# Side-chain changes in a nanobody designed against RusA

The target was endodeoxyribonuclease RusA from Alphaproteobacteria, or possibly one domain of it. The binding site comprised a short helix near the end of the chain, the loops on either side and neighbouring strand residues.

Target sequence: MAASLFPFEFIVRETPRSVQASSKSLQRWKERLREAAKRRVEELVEQSWLDQRPLALTIYYFPSAPMDGDVDNIIKPILDALVAVVYPDDRLIERVVAQKFEPALEWSFSQPSEMLEAALMTTDDVVYVRVDDDLAWRRI

Starting nanobody sequence: QLQLVESGGGLVQAGGSMRLSCAASGSIIGYNMGWHRQAPGKQRELVAAILFGTTNYDDSVKGRFTISRDNTKNTVYLQMNSLKVEDTAVYYCARTKHRKPLPDYWGQGTQVTVSS

This is the structural model for those sequences.
Amino acid sequence: MAASLFPFEFIVRETPRSVQASSKSLQRWKERLREAAKRRVEELVEQSWLDQRPLALTIYYFPSAPMDGDVDNIIKPILDALVAVVYPDDRLIERVVAQKFEPALEWSFSQPSEMLEAALMTTDDVVYVRVDDDLAWRRI
Amino acid sequence: QLQLVESGGGLVQAGGSMRLSCAASGSIIGYNMGWHRQAPGKQRELVAAILFGTTNYDDSVKGRFTISRDNTKNTVYLQMNSLKVEDTAVYYCARTKHRKPLPDYWGQGTQVTVSS
């Protein structure tokens, strides 16, 4: 058995593209997401297998200015980019959380992971992505 | 109102070591705590920062300086090893809200003088 990939986390220091962006812009964004995710997979495990386990996706967007567009429009490009990198099929994603953290508002995090800490230390646009397999989202 | 008080500065020979302390009058948990320095005639520059367990250093001090924190004492430390004359400056402790470019509180500063 390979070491566990989950919880899986990475960041990308870029402005996320909406599903409504041009095809060229959206394609470049998805490729950057895939590259960052693949690099993170290589850091965590020597070999990984993609299986049919249920998953949950968390997206935190930290814009450097008030966000252009709606937070929900960044979900699908990110969900799609991770197919065949983190999971075999996005149908395995049972819950998506997407949240923006605009700079004019105050936020607090009590116990951020090291990856989330990296996002909190920069002032750039940054997207934080987390994929969980612990089924915690099924207890409501 | 938060107060930041630096201590531990003074005169030290090149190659020596010194530890600076910054005592905060309130909680520093969740804040980006930093050490800045200002040499005569120069602009104040960030030297080291710590947010939770993540640290960041200016290239000129990497491998020589270590920032750390003790949350139970609301204190931030800067351990300075292998000191150079170029490290001579007033050192300031600062607090910054995460993801903000500028500190919201500064200490009064402590002088560090490195002699050859």

All structures and effects on binding described here were computed predictions, and none was measured. Residues are numbered sequentially along each chain, without an antibody numbering scheme.

The 116-residue binder initially used mainly two of its three binding loops. CDR2 lay against the target helix at Glu117, Leu120 and Met121, while CDR3 reached the end of that helix and the surrounding loops. Each variant was made from the best design so far, called the current lead, and compared with it.

## Leu51Val

In CDR2, the binder's Leu51 rested against target Leu120 and Met121. The valine variant ranked below the current lead in predicted binding. It could not be placed reliably on the target, perhaps because the shorter side chain fell short of this hydrophobic pair.

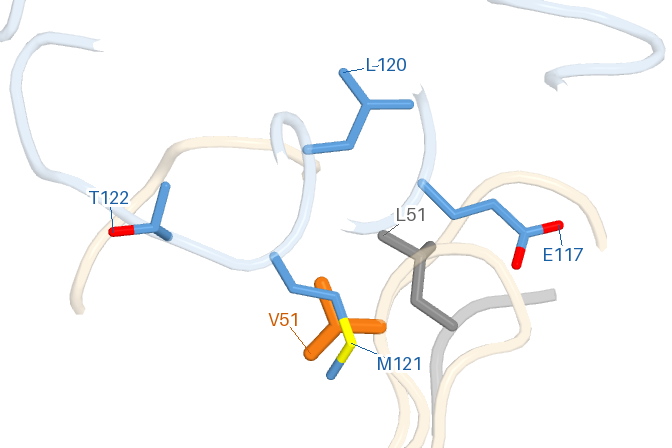
Leu51Val laid onto the lead's pose, with the old side chain in gray, the new one in orange and target Glu117, Leu120, Met121 and Thr122 in blue. These views use one predicted model apiece and draw its polar contacts as dashes; the text goes by what most predictions agree on, which may be fewer bonds.

## Arg99Asn

Arg99 in CDR3 hydrogen-bonded to the backbone of target Phe62, Ala119, Thr122 and Asp124, and its own backbone paired with that of Leu120. Asparagine yielded a binder predicted to grip less firmly. No dependable binding geometry emerged, and the short amide probably could not span the same partners.

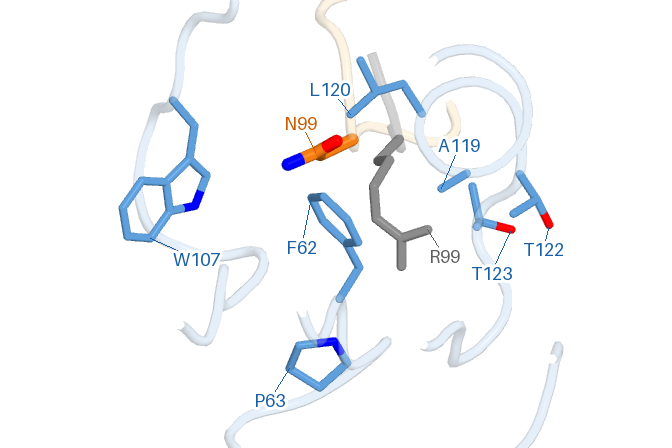
Arg99Asn laid onto the lead's pose, near target Phe62, Ala119, Leu120 and Thr122.

## Lys97Arg

Lys97 in CDR3 formed a salt bridge with target Glu106. When arginine replaced it, predicted binding went down. The complex became uncertain although the charge was retained, and the contacts did not explain why.

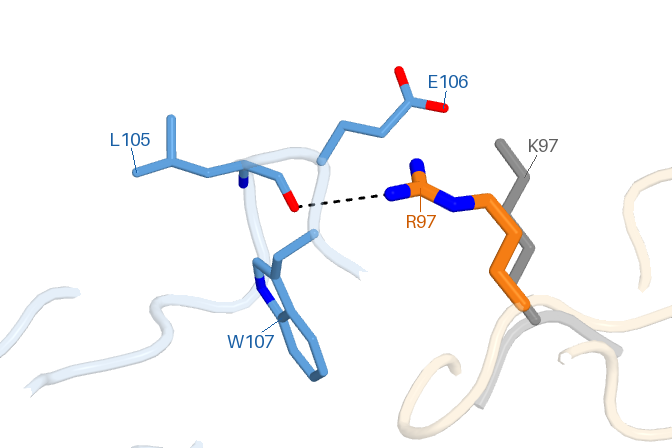
Lys97Arg beside target Leu105, Glu106 and Trp107.

## Asn32Ile

Asn32 in CDR1 only grazed target Met121. The predicted effect of isoleucine was to strengthen binding, and this variant became the current lead. Ile32 packed against Met121, suggesting that a nonpolar side chain suited the methionine better than a polar amide did.

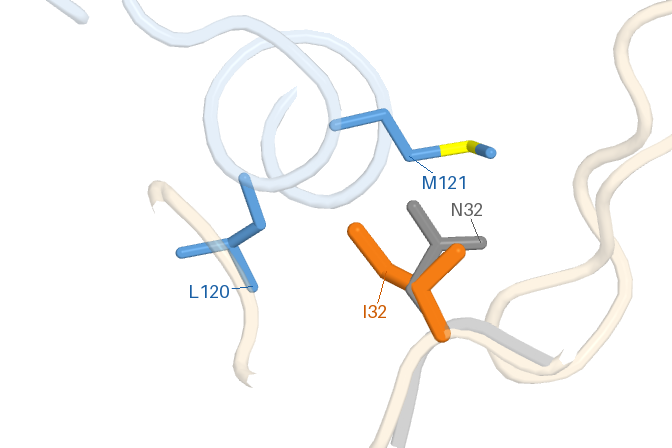
Asn32Ile beside target Leu120 and Met121.

## Gly53Pro

Gly53 in CDR2 made only marginal contact with target Glu117. The proline variant was predicted to be far worse than the current lead, and it had no reliable placement. Proline restricts the backbone and lacks an amide hydrogen, either of which may have disrupted this loop.

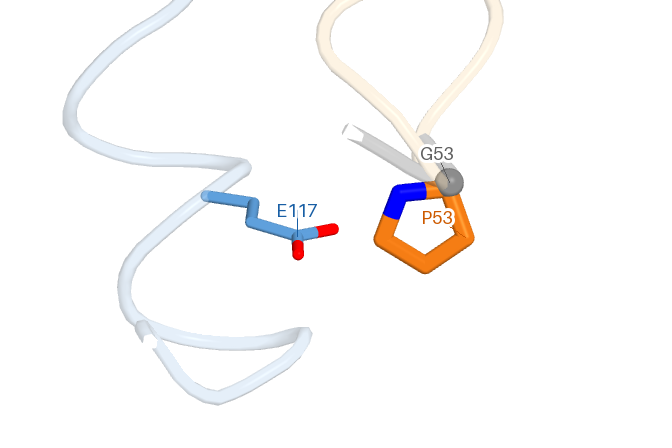
Gly53Pro laid onto the lead's pose, next to target Glu117.

## Arg99Pro

Besides forming hydrogen bonds, the binder's Arg99 lay against target Phe62, Leu120, Thr122 and Thr123. Proline yielded a binder expected to hold the target far less firmly. No convincing complex was found. The change presumably sacrificed both the side-chain network and the backbone pairing with Leu120.

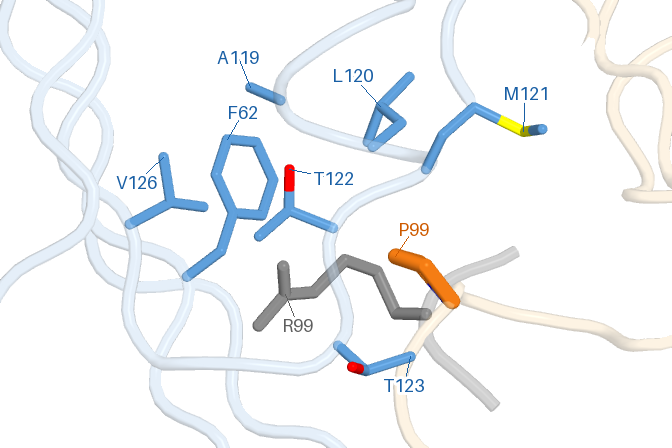
Arg99Pro among target Phe62, Ala119, Leu120, Thr122 and Thr123.

## Ala49Thr

Ala49 in CDR2 sat just within reach of target Met121. With threonine there, modelled binding fell. Thr49 still only brushed Met121, while binder Asn56 lost its packing against that residue and binder Phe52 gained contact with target Ser110. The branched side chain may have nudged the loop out of position.

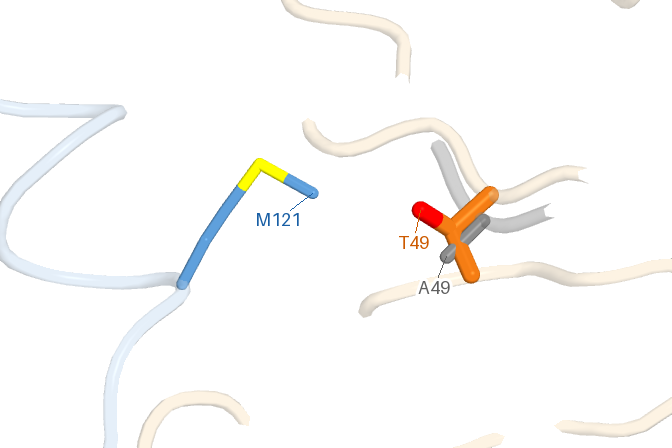
Ala49Thr near target Met121.

## Lys100Glu

Lys100 in CDR3 donated a hydrogen bond to the backbone of target Pro103. What glutamate did to predicted binding was weaken it. Glu100 merely skimmed target Thr123, and binder His98 lost its hydrogen bond to the backbone of target Trp107. A carboxylate cannot replace lysine as a donor, and its charge was probably unwelcome at this acidic site.

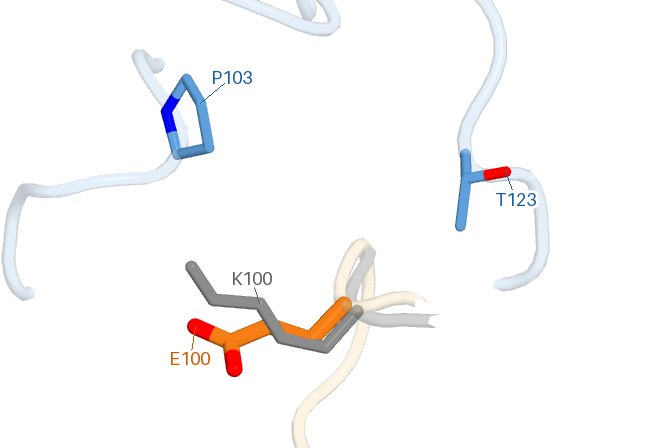
Lys100Glu with target Pro103 and Thr123.

## Ile50Tyr

Ile50 in CDR2 had little contact with target Met121. The tyrosine variant ranked far below the current lead in predicted binding. Its position on the target was unresolved, so contacts offered no explanation, although the large ring might have distorted CDR2.

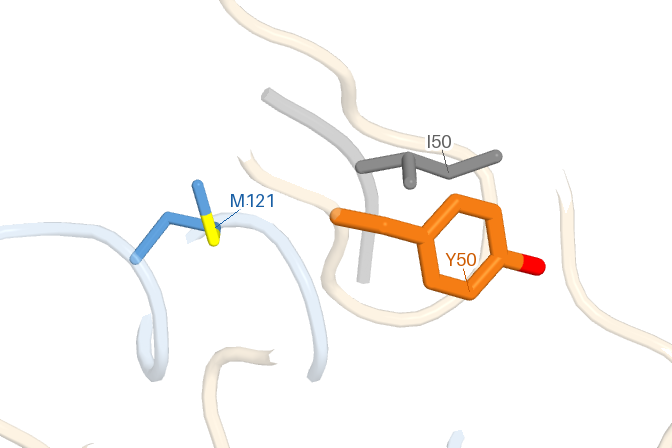
Ile50Tyr near target Met121.

## Phe52Ser

Phe52 in CDR2 leaned on target Pro112 and Glu117. Serine yielded a binder predicted to grip about as firmly, and the change was not kept. Ser52 hydrogen-bonded to Glu117, against which binder Leu51 now also packed. These gains may have been offset by the loss of packing between binder Asn56 and target Met121, and between binder Pro101 and target Thr123.

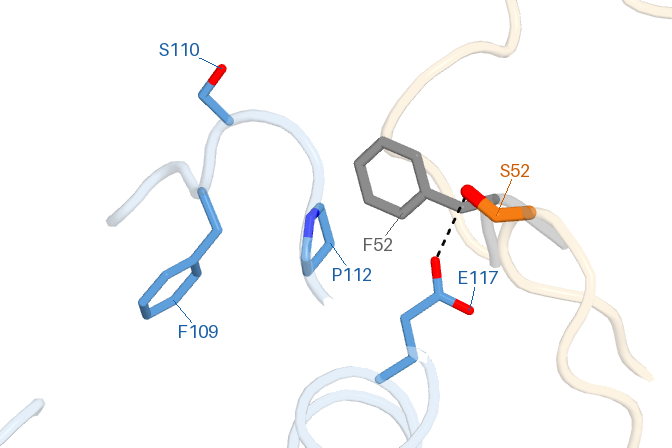
Phe52Ser with target Phe109, Ser110, Pro112 and Glu117.

## Phe52Gly

The current lead thus still had Phe52 against target Pro112 and Glu117. When glycine replaced it, predicted binding went up, and the change was carried forward alongside Asn32Ile. Gly52 scarcely reached Glu117, but binder Leu51 gained packing there. Binder His98 lost its hydrogen bond to target Trp107, and binder Pro101 its contact with target Thr123. Removing the side chain may have let CDR2 settle against the helix while, unlike serine, preserving the contact of Asn56 with target Met121.

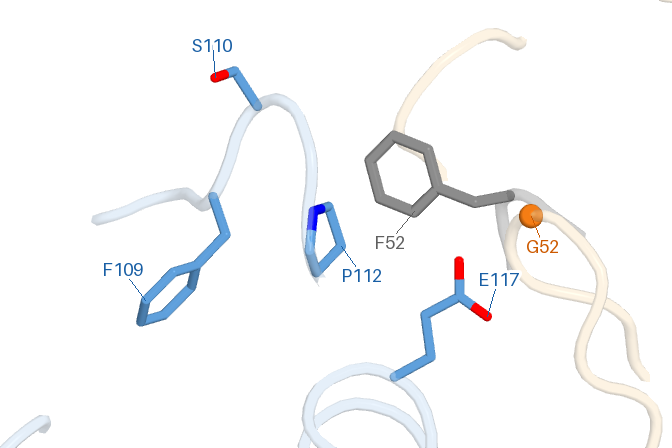
Phe52Gly with target Phe109, Ser110, Pro112 and Glu117.

## Asn56Trp

Asn56 in CDR2 lay against target Met121. Tryptophan left predicted binding essentially as it was and was not adopted. The ring hardly touched Met121, and binder Arg99 lost packing against target Trp107. Gains elsewhere may have compensated: binder Gly53 and His98 hydrogen-bonded to target Glu117 and Trp107, respectively, and binder Lys97 packed against target Glu106.

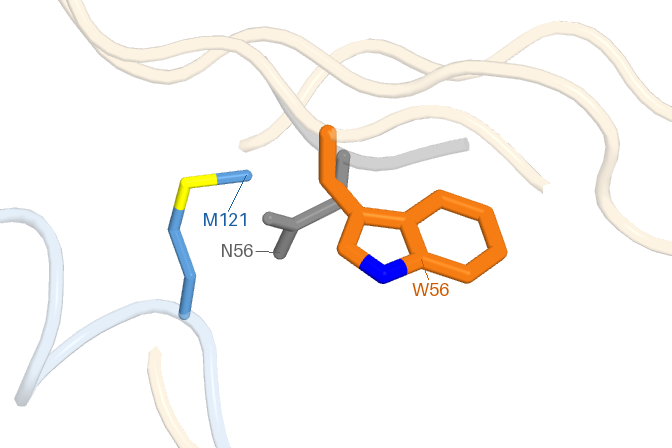
Asn56Trp beside target Met121.

## Thr54Asn

Thr54 in CDR2 hydrogen-bonded to target Glu117 and packed against both it and Met121. The asparagine variant was predicted to be roughly equivalent, so the current lead stood. Asn54 kept the Glu117 contacts, bonded to the backbone of target Glu114 and touched Ala118 instead of Met121. Binder Ile32 lost its Met121 packing and Lys97 its salt bridge, in an apparently even exchange.

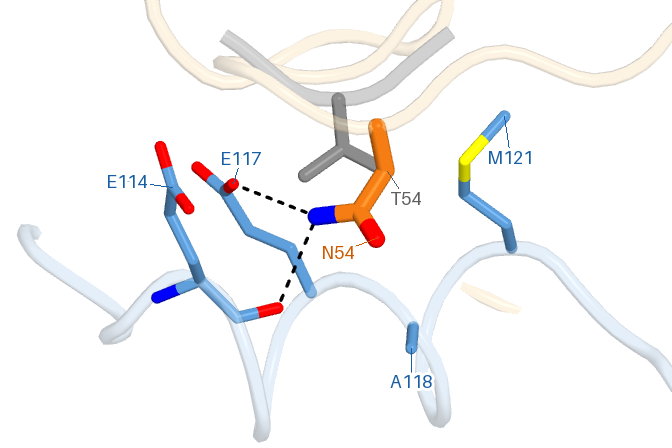
Thr54Asn with target Glu114, Glu117, Ala118 and Met121.

## Arg99Glu

In the current lead, Arg99 hydrogen-bonded to the backbone of target Phe62, Pro63, Ala119, Thr122 and Asp124. Glutamate yielded a binder with a far weaker predicted grip. No trustworthy arrangement emerged, probably because a negative side chain with no hydrogen to donate was a poor match for backbone carbonyls.

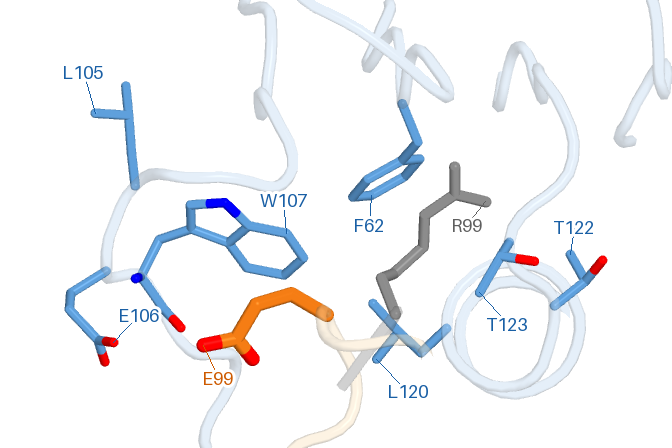
Arg99Glu laid onto the lead's pose, near target Phe62, Trp107, Leu120 and Thr122.

## His98Val

His98 in CDR3 rested against target Trp107, Phe109 and Leu120. When valine took its place, predicted binding rose, and the change was kept. Val98 packed against Trp107 and Leu120 but no longer Phe109. Histidine had already lost its hydrogen bond in the current lead, so a compact nonpolar residue may have suited this hydrophobic patch better.

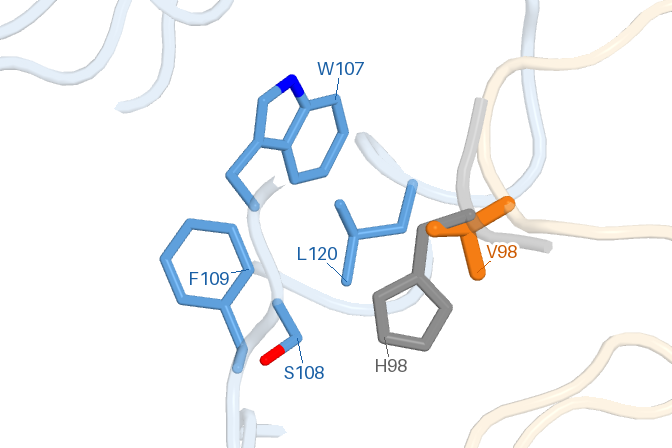
His98Val with target Trp107, Ser108, Phe109 and Leu120.

## Asn32Ile, Phe52Gly and His98Val together

The best design of the series carried these three changes. It ranked far above the start in predicted binding, although its modelled interface was only moderately certain.

Final nanobody sequence: QLQLVESGGGLVQAGGSMRLSCAASGSIIGYIMGWHRQAPGKQRELVAAILGGTTNYDDSVKGRFTISRDNTKNTVYLQMNSLKVEDTAVYYCARTKVRKPLPDYWGQGTQVTVSS

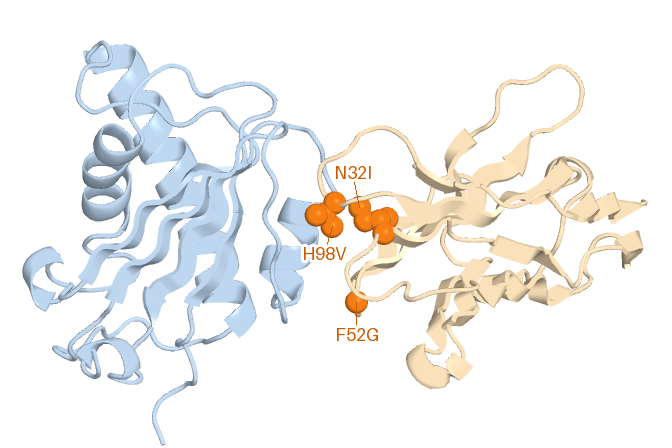
The whole final complex, with the target in pale blue, the binder in pale orange and the changes Asn32Ile, Phe52Gly and His98Val as orange spheres.

The predictions favored a binder that covered the target's hydrophobic Trp107, Leu120 and Met121 with aliphatic side chains, here Ile32, Leu51 and Val98. For polar anchoring they favored Arg99, whose long side chain bonded to the target backbone and outperformed every replacement tried, and Lys100, which reached the backbone of target Pro103. Lysine was also preferred to arginine at binder position 97, although its salt bridge was not among the final contacts.

In CDR2, the predictions favored glycine at positions 52 and 53, with Gly53 and Thr54 hydrogen-bonding to target Glu117. Position 54 tolerated asparagine, and position 56 tolerated tryptophan. They disfavored proline at binder positions 53 and 99, negative charge at 99 and 100, shorter side chains at 51 and 99, and the bulkier residues tried at 49 and 50.